# Nanobody variants against universal stress protein UspA

Target, UspA from Bacillales incertae sedis: MYRHILVAYDGSEHAERALKTGLALAKLLPEARLVAVHVVRFDHFEEGVFAQMTGMISGAEYREMMLKRGEAVLAKAKEQADREGVSLSVELLQGDPARAIADYVEAKGVDLVILGRRGLNALQELFLGSVSHRVLQTVKANVLIAR

Starting nanobody, numbered sequentially along the chain: EVQLVESGGGLVQPGGSLRLSCAASGFNFDKYPAIHWVRRAPGKGEELVARLNPGFGYTYYADSVKGRFTISADISKNTAYLQMNSLRVEDTAVYYCARAGPGVIASTDYEYLDHWGQGTLVTVSS

A model of the two together, with the target as the first chain:
Amino acid sequence: MYRHILVAYDGSEHAERALKTGLALAKLLPEARLVAVHVVRFDHFEEGVFAQMTGMISGAEYREMMLKRGEAVLAKAKEQADREGVSLSVELLQGDPARAIADYVEAKGVDLVILGRRGLNALQELFLGSVSHRVLQTVKANVLIAR
Amino acid sequence: EVQLVESGGGLVQPGGSLRLSCAASGFNFDKYPAIHWVRRAPGKGEELVARLNPGFGYTYYADSVKGRFTISADISKNTAYLQMNSLRVEDTAVYYCARAGPGVIASTDYEYLDHWGQGTLVTVSS
């Protein structure tokens, strides 16, 4: 049975469903460790390049902004876990989301990854967000897609 | 082989200063971007004291040490430092430096720090 469960969390409605699933599993599996992970990309050009080109912030200020934003996202997950009486660890990663999650899963011995997805239609086609799709293809742990 | 070696602990009077060093080998800060200082006081659990992301220049300090402690690093020497000023008796503890997992830039959960030094004792007493 699962002993180390990772929830990929970005604060979206889909991530909230993934978090709820992870919290419910933790209640059923009291020996399991539960961690919520958020990945920030400091090289994301739309936010950083635009701000730097307008002269509004430095690269260092941009990185600090992204760090604080990422910590705030994870604080929401922690608050929800606290309300439900579930122990939740939170960790902020940097880099490409799918690669960072895959490396983390391997290094920490995560055996279940819980992902959210946007909308599941009745057709056989499942459109996952780009991160969820790539995580599913790259991690070697079991993956659960929360609806 | 990953190693973290702390030094610089000792006995000091209240109001005094110490500088702790953490020499790292077997990894570099670009792959493991966060170094933490954690302390364990007698009869108490671990407390995250400070965190540094050397490549980003960002720091975290526990409220109990803000304004008194300063974390820094010399990347060329693969070494982190904790300058402790205005020391108090309650700062008496074993101080550890520790590495987080790959890519991790923030964690306040010391349970997820994956490699720890052996610790250096700081005693603050008159």
């Amino acid at each position: 049975m699962y002993r180390h469960i990772l929830v990929a969390y970005d604060g979206s409605e889909h991530a909230e469903r993934a978090l709820k699933t992870g919290l419910a599993l933790a209640k059923l599996l009291p020996e399991a460790r539960l961690v919520a992970v958020h990945v920030v990309r400091f090289d994301h050009f739309e936010e950083g390049v635009f701000a730097q080109m307008t002269g509004m912030i430095s690269g260092a200020e941009y990185r600090e902004m992204m760090l604080k934003r990422g910590e705030a996202v994870l604080a929401k997950a922690k608050e929800q876990a606290d309300r439900e009486g579930v122990s939740l660890s939170v960790e902020l990663l940097q880099g490409d989301p799918a690669r960072a999650i895959a490396d983390y899963v391997e290094a920490k011995g995560v055996d279940l990854v819980i992902l959210g997805r946007r909308g599941l239609n009745a057709l056989q086609e499942l459109f996952l967000g780009s991160v969820s799709h790539r995580v599913l293809q790259t991690v070697k742990a079991n993956v659960l897609i929360a609806r | 082989e990953v190693q973290l070696v702390e030094s610089g602990g000792g006995l000091v009077q209240p109001g005094g200063s110490l500088r702790l060093s953490c020499a790292a080998s077997g990894f570099n800060f670009d792959k493991y971007p966060a170094i933490h200082w954690v302390r364990r006081a007698p009869g108490k659990g671990e407390e995250l004291v400070a965190r540094l992301n050397p490549g980003f220049g960002y720091t975290y300090y526990a409220d109990s040490v803000k304004g008194r402690f300063t974390i820094s690093a010399d990347i060329s020497k693969n070494t982190a430092y904790l300058q402790m000023n205005s020391l108090r008796v309650e700062d008496t503890a074993v101080y550890y430096c520790a590495r987080a997992g790959p890519g991790v830039i923030a964690s306040t959960d010391y349970e997820y720090l994956d490699h720890w030094g052996q610790g250096t004792l700081v005693t603050v007493s008159s």

All structures and outcomes here are computed predictions, and none has been tested experimentally.

## CDR3 and the target's exposed strands

The first candidate has isoleucine in place of Pro102 in the binder's CDR3. Predicted affinity is about the same as for the starting design, which remains the template. Proline rests against target Ala107, whereas isoleucine meets Asp103 on the same helix, so the mutation appears to trade one small contact for another.

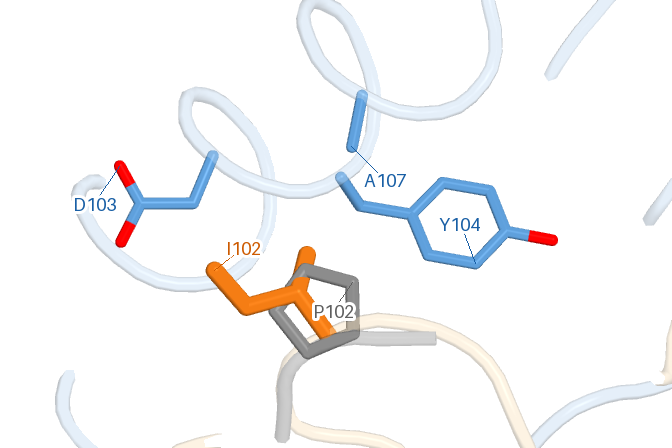
Isoleucine in place of binder Pro102, with the old side chain gray, the new one orange, and target Asp103, Tyr104 and Ala107 blue. Dashes in these pictures mark polar contacts in a single prediction; the description keeps to bonds found in a majority of the models.

Glutamate in place of Tyr112, further along CDR3, also leaves predicted affinity essentially unchanged and is not kept. The tyrosine lies across target His4, Val35, Ser89, Glu91 and Tyr104, and hydrogen bonds to His4. Glutamate keeps that bond, adds one to target Tyr104 and forms a salt bridge with target Lys108. These gains may be offset by losing the contact with Val35 and bringing a negative charge close to Glu91.

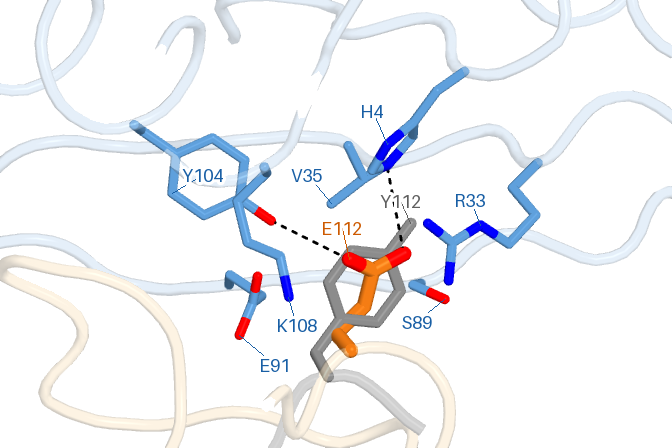
Glutamate in place of binder Tyr112, with target His4, Glu91, Tyr104 and Lys108.

With leucine in place of the binder's Val104, predicted affinity is far lower. In the template, this CDR3 valine sits against target Glu91, Leu93 and Tyr104, where a strand meets a helix. The candidate yields no reliable complex, so it is only an inference that the longer side chain does not fit.

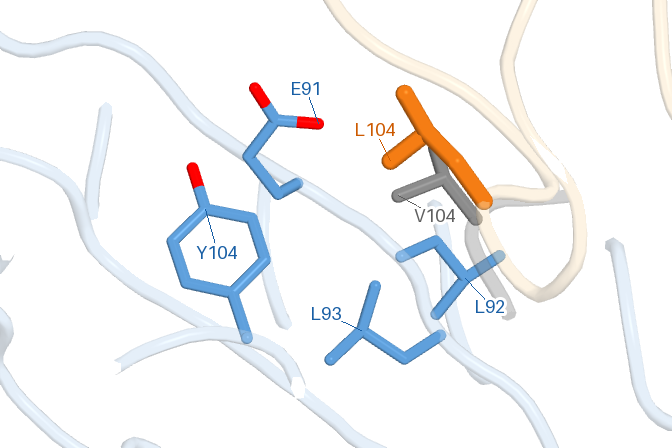
Leucine in place of binder Val104, with target Glu91, Leu93 and Tyr104.

Tryptophan in place of the same Val104 is likewise predicted to impair binding severely. Again the binder cannot be placed with confidence. Both replacements are hydrophobic and larger than valine, which suggests that size and shape limit this position. The template keeps valine.

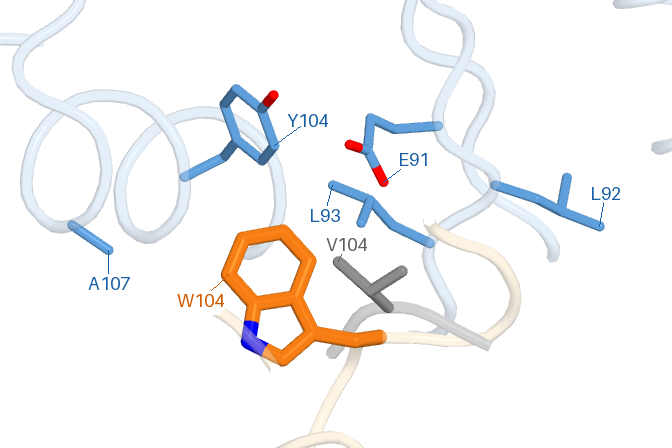
Tryptophan in place of binder Val104, with target Glu91, Leu93, Tyr104 and Ala107.

The next candidate combines asparagine in place of Pro33 in CDR1 with tyrosine in place of Ala106 and histidine in place of Tyr112 in CDR3. It underperforms the template by a wide margin in silico. Before the change, Pro33 only grazes target Gln94, Ala106 pairs its backbone with target Leu92, and Tyr112 covers the patch around target His4. No dependable structure emerges, and the loss cannot be assigned to any one mutation.

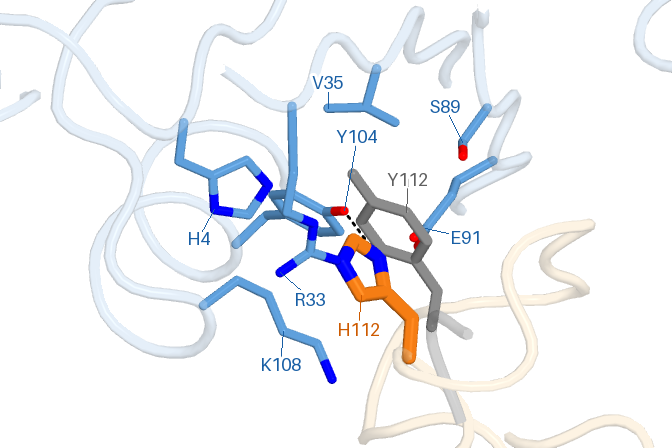
Histidine in place of binder Tyr112, with target His4, Val35, Ser89 and Glu91.

A candidate with only alanine in place of Tyr112 is expected to be a weaker binder and is set aside. The backbone hydrogen bond to target Lys108 survives, but the ring's packing and the bond to target His4 disappear, and binder Ser107 loses its hydrogen bond to target Glu91. New contacts between binder Thr108 and target Val90 apparently do not make up for the uncovered patch.

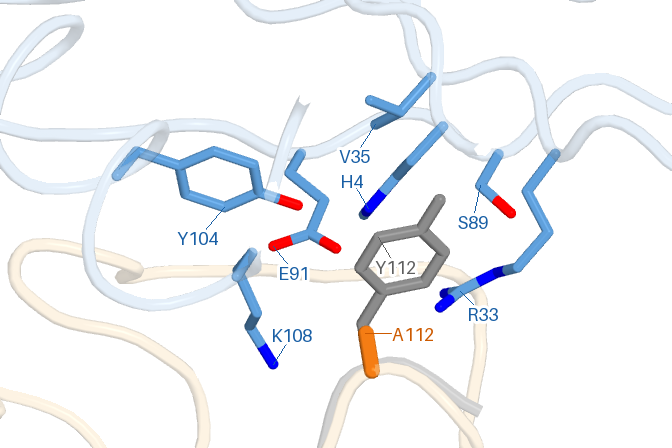
Alanine in place of binder Tyr112, with target His4, Val35, Glu91 and Lys108.

## The strand edge at target Leu92 and Gln94

Isoleucine in place of Ala106 is predicted to improve binding, and this candidate becomes the template. Like alanine, it touches target Leu92 and shares a backbone hydrogen bond with it, but it also reaches Glu71 on a target helix. Binder Arg51 loses its salt bridge to that glutamate. The added packing plausibly outweighs this loss, and a beta-branched side chain also suits an extended backbone.

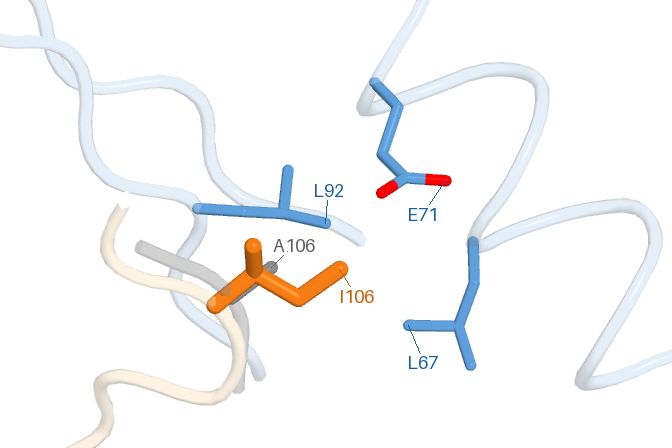
Isoleucine in place of binder Ala106, with target Leu67, Glu71 and Leu92.

With tyrosine in place of the new Ile106, predicted affinity decreases sharply. There is no trustworthy bound arrangement to inspect. A rigid aromatic ring may be poorly suited to the space that isoleucine fills between target Glu71 and Leu92, and isoleucine stays.

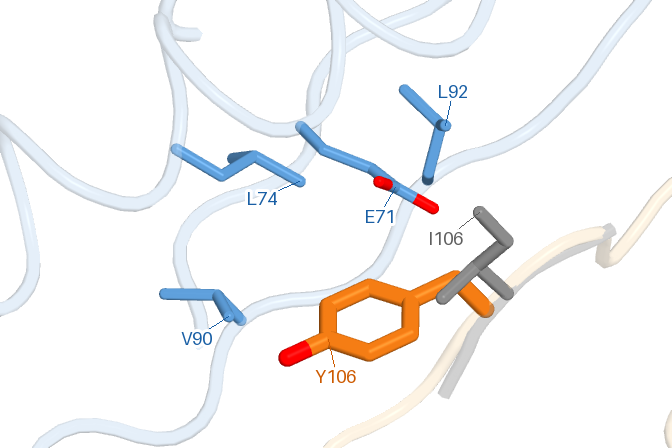
Tyrosine in place of binder Ile106, with target Glu71, Leu74, Val90 and Leu92.

Glutamate in place of Pro33 in CDR1 is expected to give a much weaker binder and is not kept. In the current template the proline leans on target Gln94, while glutamate finds no lasting partner. The cost may come from the lost packing, the loss of proline's rigidity or an unpaired charge beside the interface.

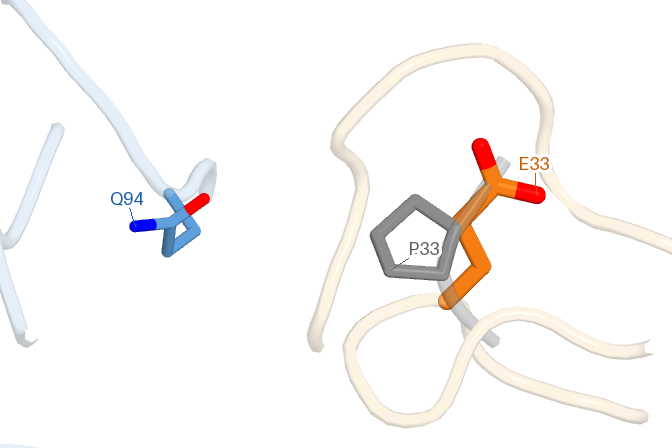
Glutamate in place of binder Pro33, with target Gln94.

The candidate with asparagine in place of Gly103 in CDR3 outperforms the template in silico and replaces it. Both residues make the same backbone hydrogen bond with target Gln94, so the contacts do not explain the gain. One possibility is that asparagine, being less flexible than glycine, helps hold the loop in its pairing conformation.

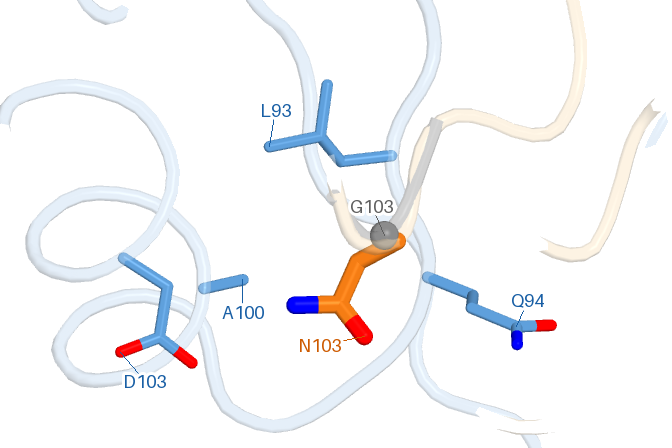
Asparagine in place of binder Gly103, with target Leu93, Gln94, Ala100 and Asp103.

## The sheet face around target His4 and Glu91

Another candidate carries asparagine in place of Ile106 and tryptophan in place of both Glu111 and Tyr112. Its predicted affinity is far lower than the template's. Binder Asn106 keeps the backbone bond to target Leu92 but gives up the packing against Leu92 and Glu71. Trp111 lies against target Arg33, where glutamate has a backbone hydrogen bond. Trp112 covers much of the tyrosine's patch and bonds to target Ser89, but loses His4. Reduced packing at binder position 106 is a plausible contributor, although the effects cannot be separated.

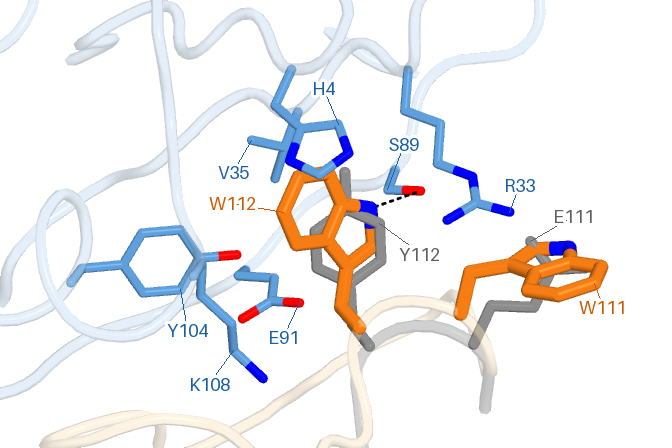
Tryptophans in place of binder Glu111 and Tyr112, with target His4, Arg33, Ser89 and Lys108.

Glycine in place of Tyr112, on its own, is predicted to impair binding greatly, so tyrosine stays. The position is left with only a backbone hydrogen bond to target Glu91. Packing is also lost further away, between binder Pro33, Pro102 and Val104 and target Gln94, Ala107 and Glu91, respectively. Although binder Thr108 gains bonds to target Val90, the pattern suggests that a side chain at 112 helps seat the whole loop.

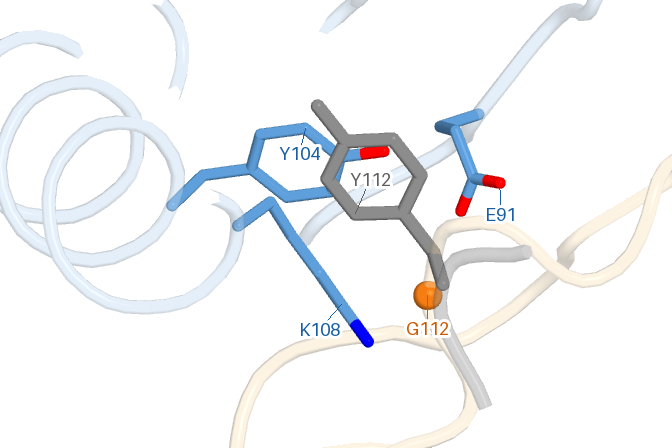
Glycine in place of binder Tyr112, with the old binder laid onto the new pose beside target Glu91, Tyr104 and Lys108.

Predicted affinity decreases with leucine in place of Ile105, methionine in place of Ile106 and glycine in place of Tyr112, and the template is unchanged. Both backbone bonds to target Leu92 persist, but Leu105 loses target Leu67, and Met106 exchanges target Glu71 for Val90. Gly112 again leaves its patch bare, with the same distant packing losses. The drop is smaller than for glycine alone, so the other two mutations together may compensate in part.

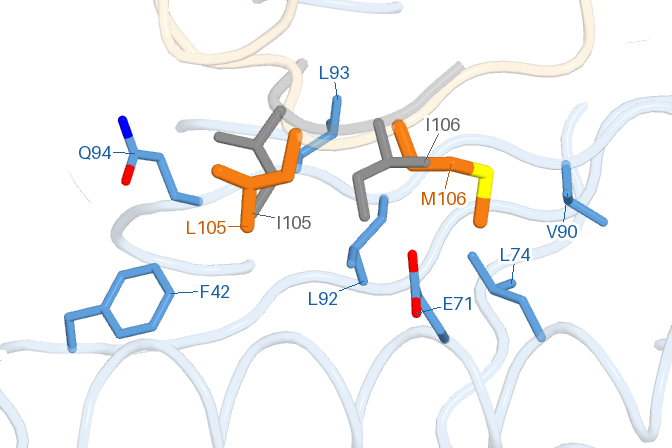
Leucine and methionine in place of binder Ile105 and Ile106, with target Phe42, Glu71, Val90 and Leu92.

## The target helix from Glu64 to Glu71 and its neighboring strand

The next candidate has glutamine in place of Asp30 in CDR1, serine in place of Tyr58 in CDR2 and valine in place of Ile105 in CDR3. Predicted affinity increases, and all three mutations enter the template. Position 30 only brushes target Gln94 before and after. Ser58 hydrogen bonds to target Glu64, whereas the tyrosine rests on target Leu67. Val105 no longer reaches target Phe42, but retains the backbone bond to Leu92 and the packing against Leu67, Leu92, Leu93 and Gln94. The new polar contact or the more compact side chain could help, but no candidate isolates either.

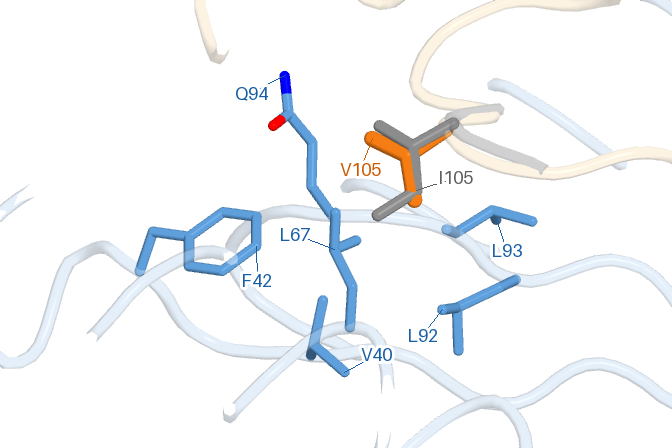
Valine in place of binder Ile105, with target Phe42, Leu67, Leu92, Leu93 and Gln94.

A candidate with valine in place of Pro102, threonine in place of Ile106 and tyrosine in place of Ser107 is expected to be a far weaker binder. In the template, Pro102 touches target Asp103 and Ala107, Ile106 nestles against target Leu67, Glu71 and Leu92, and Ser107 hydrogen bonds to target Glu91. The mutated complex is too uncertain to interpret. Less hydrophobic surface at 106 or crowding at 107 might contribute, and none of these mutations is kept.

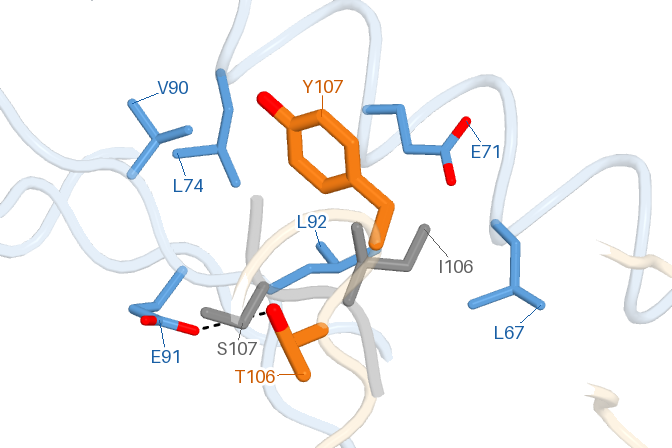
Threonine and tyrosine in place of binder Ile106 and Ser107, with target Leu67, Glu71, Glu91 and Leu92.

Tyrosine in place of Ile106, now on the updated template, again underperforms heavily in silico. This time the complex can be read. Tyrosine keeps the contacts with target Glu71 and Leu92 but misses Leu67, and binder Val105 comes away from target Leu93. The ring seems to disturb the close fit along the strand, despite new contacts from binder Phe56 and Asn103.

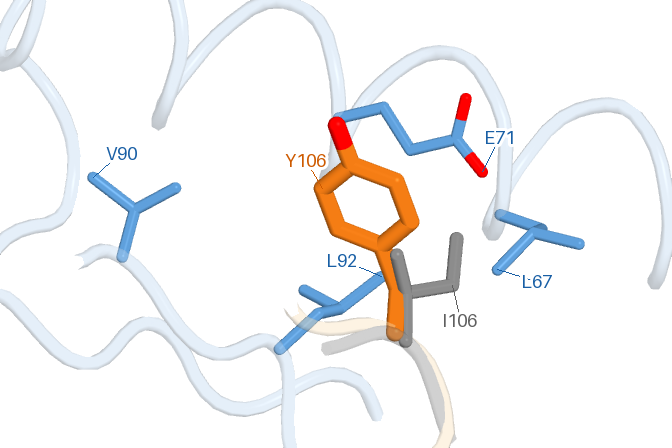
Tyrosine in place of binder Ile106, with target Leu67, Glu71, Val90 and Leu92.

With lysine in place of Ser58 in CDR2, predicted affinity is lower. A salt bridge to target Glu64 replaces serine's hydrogen bond, so the contacts alone do not account for the loss. An exposed charge pair may repay too little of the cost of desolvating and ordering a long side chain.

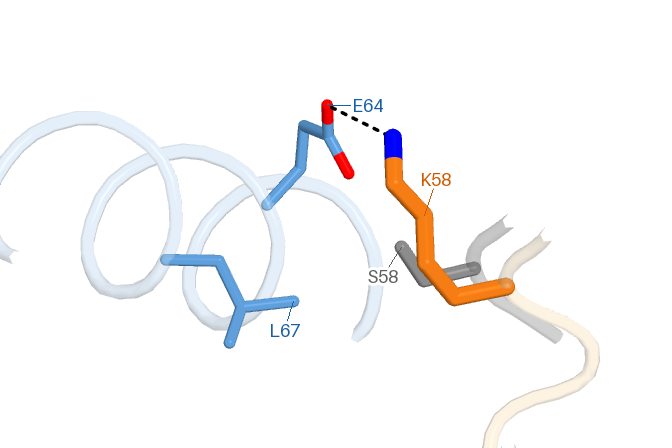
Lysine in place of binder Ser58, with target Glu64 and Leu67.

## The whole interface

The best design has glutamine in place of Asp30, serine in place of Tyr58, asparagine in place of Gly103, valine in place of Ile105 and isoleucine in place of Ala106. Its predicted affinity is far higher than the starting design's, and its interface is modelled with confidence.

Final sequence: EVQLVESGGGLVQPGGSLRLSCAASGFNFQKYPAIHWVRRAPGKGEELVARLNPGFGSTYYADSVKGRFTISADISKNTAYLQMNSLRVEDTAVYYCARAGPNVVISTDYEYLDHWGQGTLVTVSS

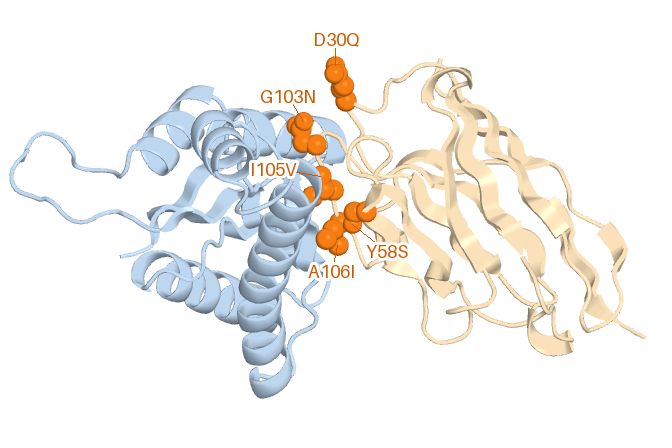
The whole final complex, with the target pale blue, the binder pale orange and the side chains that differ from the start as orange spheres.

The predictions favor a CDR3 that pairs with the target's strand edge, through backbone bonds from binder positions 105 and 106 to Leu92 and from 103 to Gln94. Along this stretch they prefer asparagine to glycine at 103, followed by compact, beta-branched hydrophobic residues: valine at 104, valine or isoleucine at 105 and isoleucine at 106. Binder Ser107 and Asp109 add hydrogen bonds to target Glu91 and Ser89. Position 112 does best with a side chain that reaches target His4 and bonds to it, with tyrosine and glutamate about equal.

Around this core, the favored binder keeps Pro33 against target Gln94, Pro102 against target Asp103 and Ala107, and Phe56 against target Phe42, Arg63 and Leu67, while a small polar Ser58 faces target Glu64. The predictions argue against larger residues at binder position 104, tyrosine at 106, alanine or glycine at 112, glutamate at 33 and lysine at 58.